The target is NADH dehydrogenase subunit N from Mameliella.

Target sequence: MIRAALLLCAFCASPVLAQEMTLSERLRALSAPAPTDFYEDERQGDLDLIASHAPALFGDDGAVIVMFSGPECGSCGTAWTDLQDMAQAQGVPVRLLDTGEPENAALMQALTLDTLPSYVMRDRLIRGEMPAFVLGRYLAE

Starting nanobody, numbered sequentially along the chain: QLQLVESGGGLVQAGGSMRLSCAASRNIRFLIMGWHRQAPGKQRELVAKIRSDKTKYADSVKGRFTISRDNTKNTVYLQMNSLKVEDTAVYYCAAYDFNFDEVYWGQGTQVTVSS

In silico complex, binder last:
Amino acid sequence: MIRAALLLCAFCASPVLAQEMTLSERLRALSAPAPTDFYEDERQGDLDLIASHAPALFGDDGAVIVMFSGPECGSCGTAWTDLQDMAQAQGVPVRLLDTGEPENAALMQALTLDTLPSYVMRDRLIRGEMPAFVLGRYLAE
Amino acid sequence: QLQLVESGGGLVQAGGSMRLSCAASRNIRFLIMGWHRQAPGKQRELVAKIRSDKTKYADSVKGRFTISRDNTKNTVYLQMNSLKVEDTAVYYCAAYDFNFDEVYWGQGTQVTVSS
């Protein structure tokens, strides 16, 4: 009796469980916006800002990571040391821009960065302290 | 690692007002905060987003809804005025972290506008 009721529920569930996505539903899902699509204008705006300031940011040496530091940043010393250690280990150039210099402060403001430390790569702005090993992984991307 | 918890949803008459809150488990100062909504049978849509002091709104809510944030409380708000039946949806708090190119979501809160 109980087993027969379960089999009847299984029969009812079979048509429901056979609700594999139709082609129309599959195409709609493929065209649905990814969550980050709602924020892509913000990401592209940052990339445009980086590109428009690239000579001032990365310099003639072609730094791959730029770190902003400044006089009112208690964590910047450690962050810079960690970044330099990672950069040396990977053999890549990095650059420090101290916002004690007015042109570096103006550049930080132009990039809409308002926190120390911050980092700039050609493909991202990083707001706030980031572990050096994470920055190293971004270089490999 | 970022948790978002919405509150303030419920039933409201058309023409009424409601305020949604979203509490974050950590600092939201450097995130882009957003409110999204999803009505039954529809795709989730952006309602409003805020970055620093700059705000953007869906056309359907401009002039009726206001997004704001209190960074000292790690909280973002959606003030909804002149509510319409068409505003009925599950409302989701979202945080976009540019550092990781990721969106974090709350579980959502139901808003039902009755005529």

All structures and outcomes here are computed predictions, not measurements.

## Arginine at 32

Q: What does Ile32Arg do in the binder's CDR1 loop?

A: The variant ranks lower than the starting design, which remains the parent sequence. Arginine keeps isoleucine's contacts with target Tyr39 and Glu42 and adds a salt bridge to Glu42. However, binder Arg29 loses its bridge to target Asp114, and binder Phe30 leaves target Arg127. These losses may outweigh the gains.

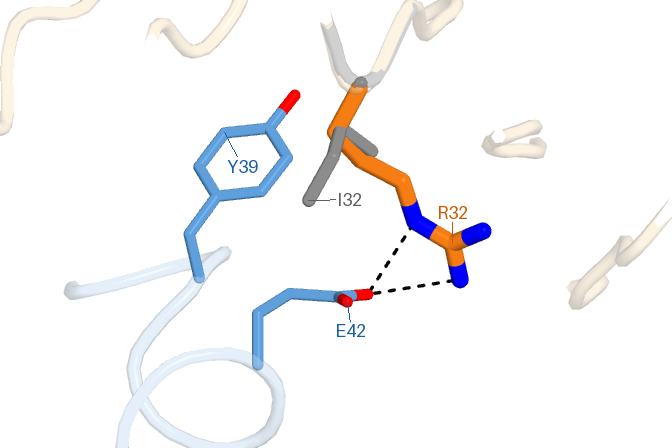
Ile32Arg, with the old side chain in gray laid onto the new pose, the new one in orange, and target Tyr39 and Glu42 in blue. Here and below, any dashes link polar atoms that lie close in one sampled model; the discussion ignores those that don't recur across predictions.

## Aromatics at 32 and 99

Q: How does Ile32Phe fare together with Asn99Tyr in CDR3?

A: The pair ranks far lower. In the parent sequence, Asn99 rests against target Ile126 and Met130, hydrogen-bonds to the backbone of target Arg127, and bonds through its own backbone to target Tyr138. The variant has no reliably predicted pose, and neither change can be blamed alone.

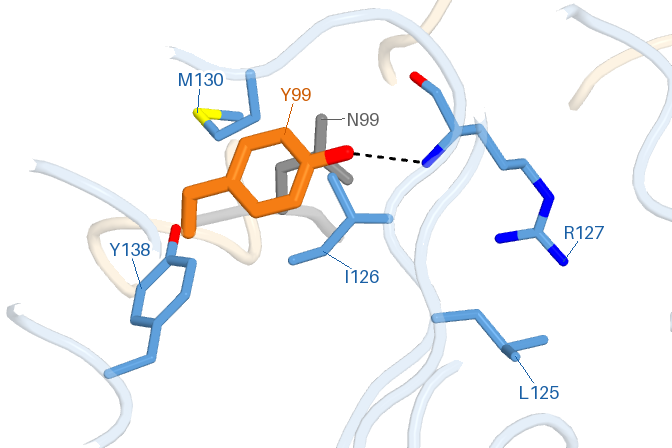
Asn99Tyr with target Ile126, Arg127, Met130 and Tyr138.

## Tryptophan at 99

Q: What follows from Asn99Trp in CDR3?

A: It ranks lower. Tryptophan covers more of the target, including Met121, Val134 and Leu135, and makes a backbone hydrogen bond to target Arg124. Asparagine's bonds to target Arg127 and Tyr138 vanish, as does binder Phe100's contact with target Met130. Precise fit seems to matter more here than broad coverage.

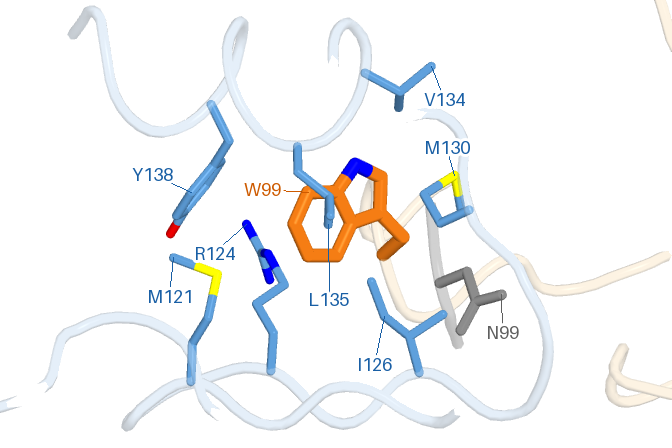
Asn99Trp with target Met121, Arg124, Ile126, Met130 and Tyr138.

## Lysine at 32

Q: How does Ile32Lys in CDR1 compare with the parent sequence?

A: It ranks far lower. Lysine still touches target Tyr39 and Glu42 and forms a salt bridge with the latter, but binder Arg51 loses its bridges to target Glu42 and Asp46. Despite new contacts with target Arg43, another positive charge may simply compete for an acidic patch that already has partners.

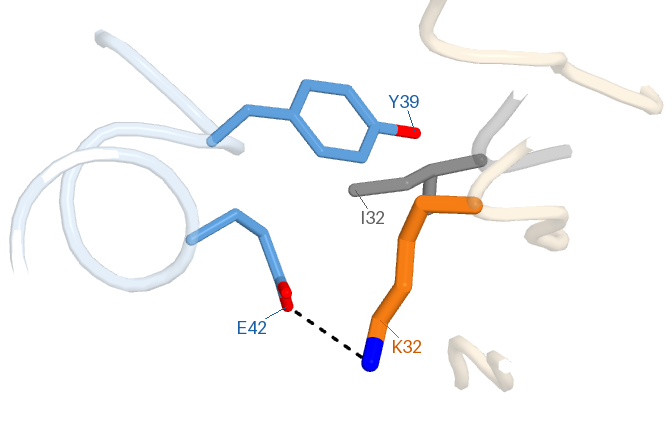
Ile32Lys beside target Tyr39 and Glu42.

## Positions 96 and 103

Q: What happens when CDR3 takes both Tyr96His and Val103Phe?

A: This variant ranks higher and becomes the parent sequence. Tyr96 lay against target Thr36 and Tyr39, whereas His96 only grazes target Tyr39 and Arg43. Phe103 keeps valine's contacts with target Pro35 and Tyr39, but not Thr36. The binder also shifts, possibly into a better overall fit, and neither change can be credited separately.

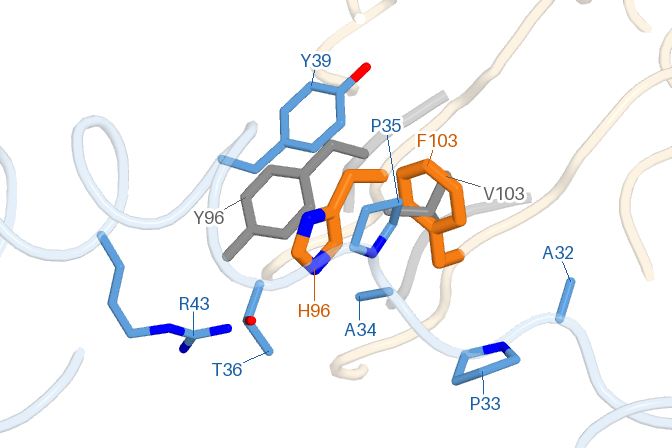
Tyr96His and Val103Phe near target Pro35, Thr36, Tyr39 and Arg43.

## Proline at 103

Q: Where does Phe103Pro in CDR3 leave the design?

A: It ranks far lower. Phenylalanine touched target Pro35 and Tyr39, but proline finds no lasting contact. The binder moves, its Arg51 losing the bridge to target Glu42 and its Phe100 leaving target Met130. Proline's constrained backbone may distort the loop.

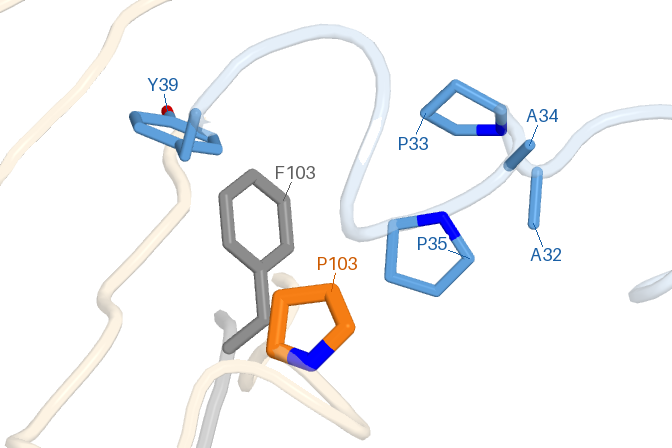
Phe103Pro near target Pro35 and Tyr39.

## Methionine at 103

Q: What is the effect of Phe103Met at the same site?

A: It ranks about the same, so Phe103 stays. Methionine gives up target Pro35 but retains target Tyr39, against which binder His96 and Phe98 now settle too. An aromatic ring appears unnecessary here as long as Tyr39 remains engaged.

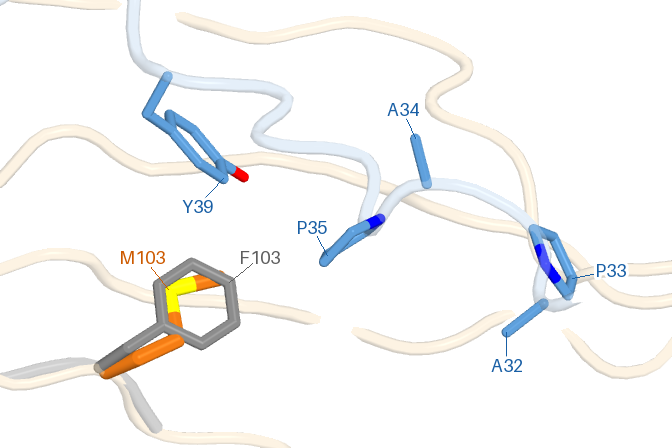
Phe103Met near target Pro35 and Tyr39.

## Arginine at 98

Q: How does the design respond to Phe98Arg in CDR3?

A: The variant ranks far lower. Phenylalanine lay against Glu42 and Arg43 on a target helix. Arginine keeps the Arg43 contact and pairs with target Asp46, but leaves Glu42, and the binder repositions. The salt bridge apparently cannot replace the ring's fit against the helix.

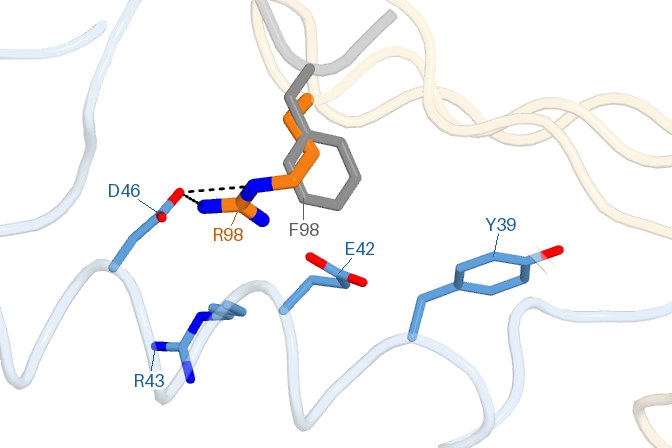
Phe98Arg with target Tyr39, Glu42, Arg43 and Asp46.

## Glutamine at 99

Q: What comes of Asn99Gln in CDR3?

A: It ranks far lower. Glutamine carries the same amide one carbon farther out, which might spoil asparagine's fit against the target strand at Ile126 and Arg127. No dependable pose emerges, so contacts cannot confirm this.

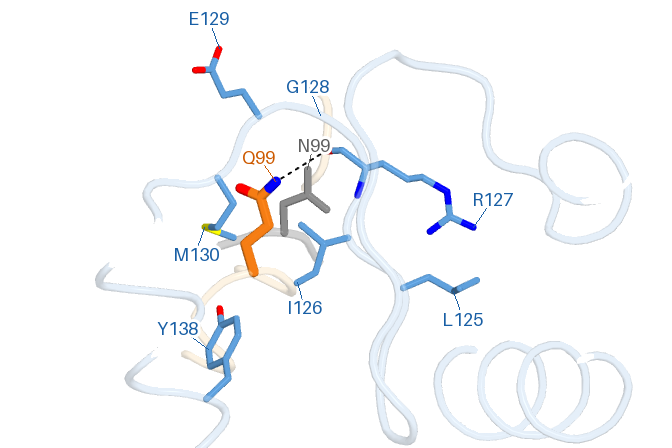
Asn99Gln with target Ile126, Arg127, Met130 and Tyr138.

## Positions 99 and 103

Q: How do Asn99Leu and Phe103Met fare together in CDR3?

A: They rank far lower, and the binder's placement is uncertain. Since Phe103Met alone makes little difference, Asn99Leu is the likelier cause. Leucine is close to asparagine in size, but its side chain cannot hydrogen-bond to the backbone of target Arg127.

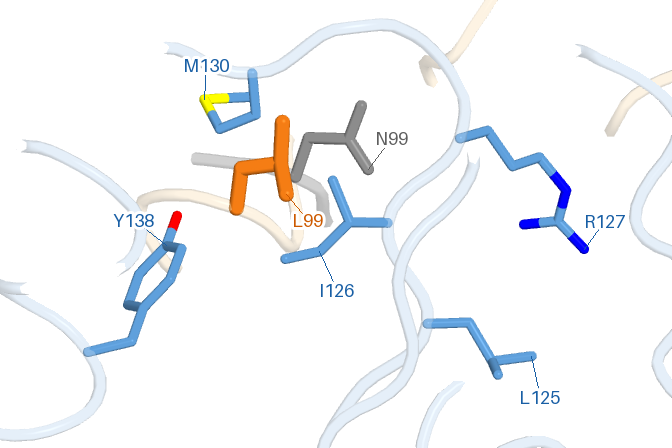
Asn99Leu with target Ile126, Arg127, Met130 and Tyr138.

## Tyrosine at 100

Q: What does Phe100Tyr do in CDR3?

A: It ranks higher and joins the parent sequence. Tyrosine meets target Met130 and Val134 just as phenylalanine did, while the binder's position adjusts. Both rings suit this hydrophobic patch, and the contacts do not explain the hydroxyl's advantage.

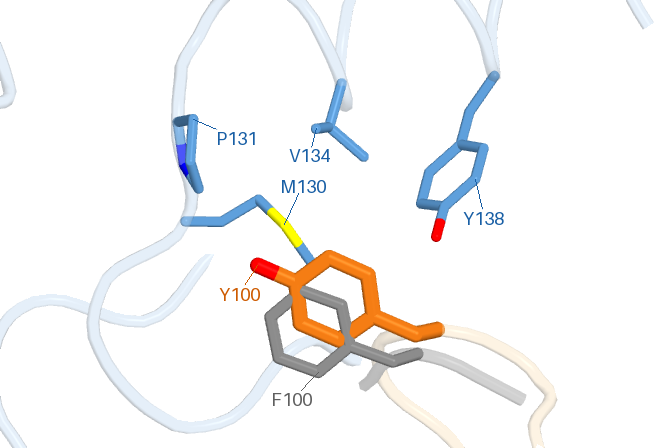
Phe100Tyr with target Met130, Pro131, Val134 and Tyr138.

## Alanine at 98

Q: What is the result of Phe98Ala in CDR3?

A: The design ranks lower. Alanine holds no steady contact where the ring met target Glu42 and Arg43, and binder Asp101 loses its salt bridge to that arginine. The ring probably both covers the helix and supports the neighbouring charge pair.

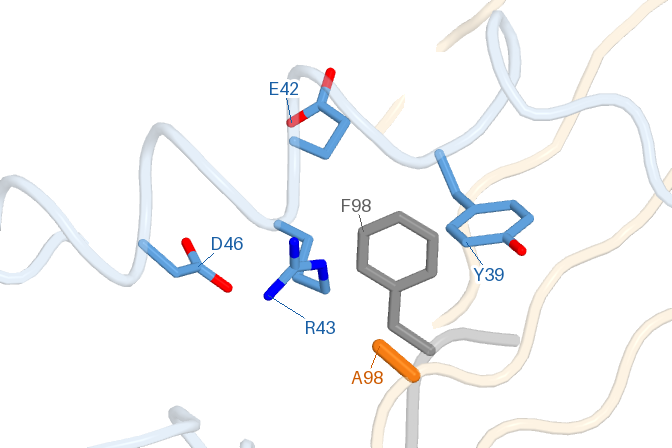
Phe98Ala with target Tyr39, Glu42, Arg43 and Asp46.

## Leucine at 100

Q: How does Tyr100Leu in CDR3 compare?

A: It ranks far lower. Leucine still touches target Met130 but no longer reaches target Val134. Being hydrophobic seems insufficient, as the site appears to favor a ring that can span both residues.

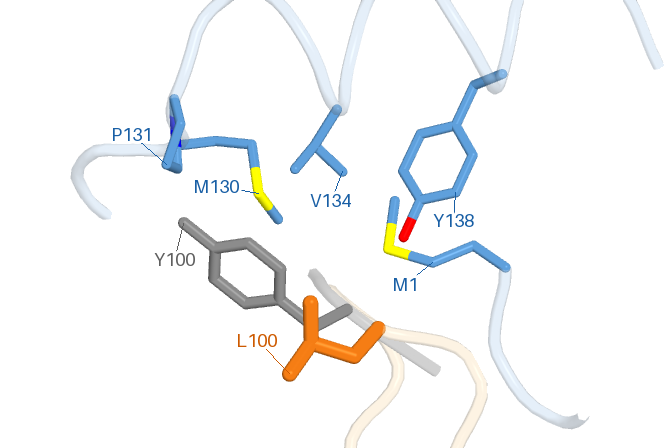
Tyr100Leu with target Met130, Pro131, Val134 and Tyr138.

## Leucine at 51

Q: What happens with Arg51Leu in CDR2?

A: This change ranks far lower. Arginine formed salt bridges with target Glu42 and Asp46, whereas leucine merely brushes Glu42. Those bridges appear to be worth more than relieving any repulsion from nearby target Arg127.

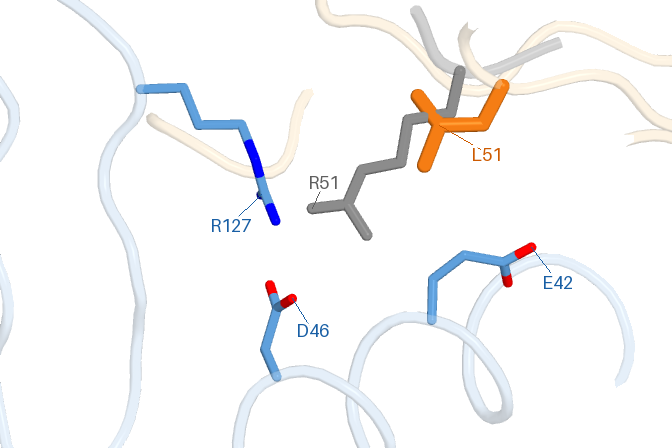
Arg51Leu with target Glu42, Asp46 and Arg127.

## Glutamine at 99 beside Tyr100

Q: How does Asn99Gln fare now that the parent sequence carries Tyr100?

A: Again it ranks far lower, this time with an interpretable pose. Gln99 preserves the hydrogen bonds to target Arg127 and Tyr138 and the contact with target Ile126, but loses target Met130. The longer side chain may fit less snugly, though this hardly explains so large a drop.

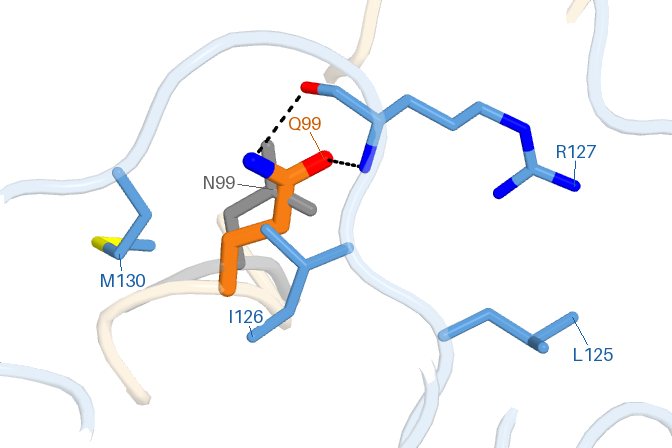
Asn99Gln, with the old binder laid onto the new pose, near target Ile126, Arg127 and Met130.

## Aspartate at 103

Q: What is the effect of Phe103Asp in CDR3?

A: The variant ranks higher and is kept. Aspartate gives up target Pro35 but stays against target Tyr39 and hydrogen-bonds to it, as binder His96 now does too. These bonds plausibly outweigh the like charge of nearby target Asp37 and the lost bridge between binder Arg51 and target Glu42.

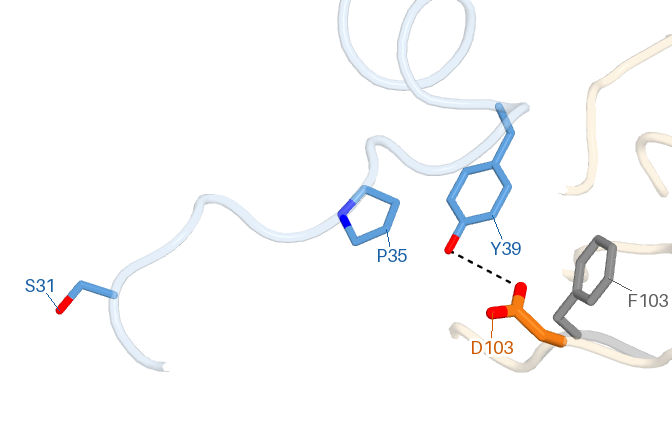
Phe103Asp with target Ser31, Pro35 and Tyr39.

## What the predictions favor

The best design carries Tyr96His, Phe100Tyr and Val103Asp, the last by way of phenylalanine. It ranks far higher than the start, and its interface is confidently predicted.

Final sequence: QLQLVESGGGLVQAGGSMRLSCAASRNIRFLIMGWHRQAPGKQRELVAKIRSDKTKYADSVKGRFTISRDNTKNTVYLQMNSLKVEDTAVYYCAAHDFNYDEDYWGQGTQVTVSS

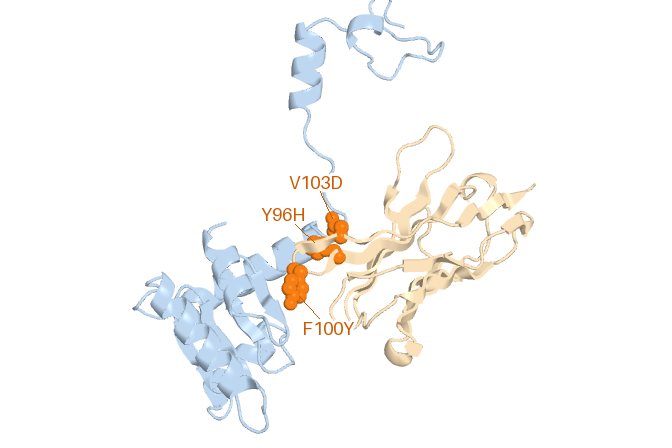
The final complex, with the target in pale blue, the binder in pale orange and side chains that differ from the start as orange spheres.

Against the target's acidic Asp41, Glu42 and Asp46, the predictions favor a positive CDR2. Binder Arg51 matters, and Lys49 and Lys56 also form salt bridges, though neither is varied. In CDR1, uncharged Ile32 is preferred against target Phe38, Tyr39 and Glu42.

In CDR3, predicted binding is best with Phe98 against the target helix, Asn99 bonded to the backbone of target Arg127, and Tyr100 across target Met130 and Val134. Binder position 103 accepts varied side chains that engage target Tyr39, with Asp103 favored alongside His96 for hydrogen bonding.

The predictions argue against a positive charge at binder position 32, replacing Asn99, removing the rings at 98 or 100, losing the charge at 51, and proline at 103. A new salt bridge or a wider contact surface does not by itself improve predicted binding.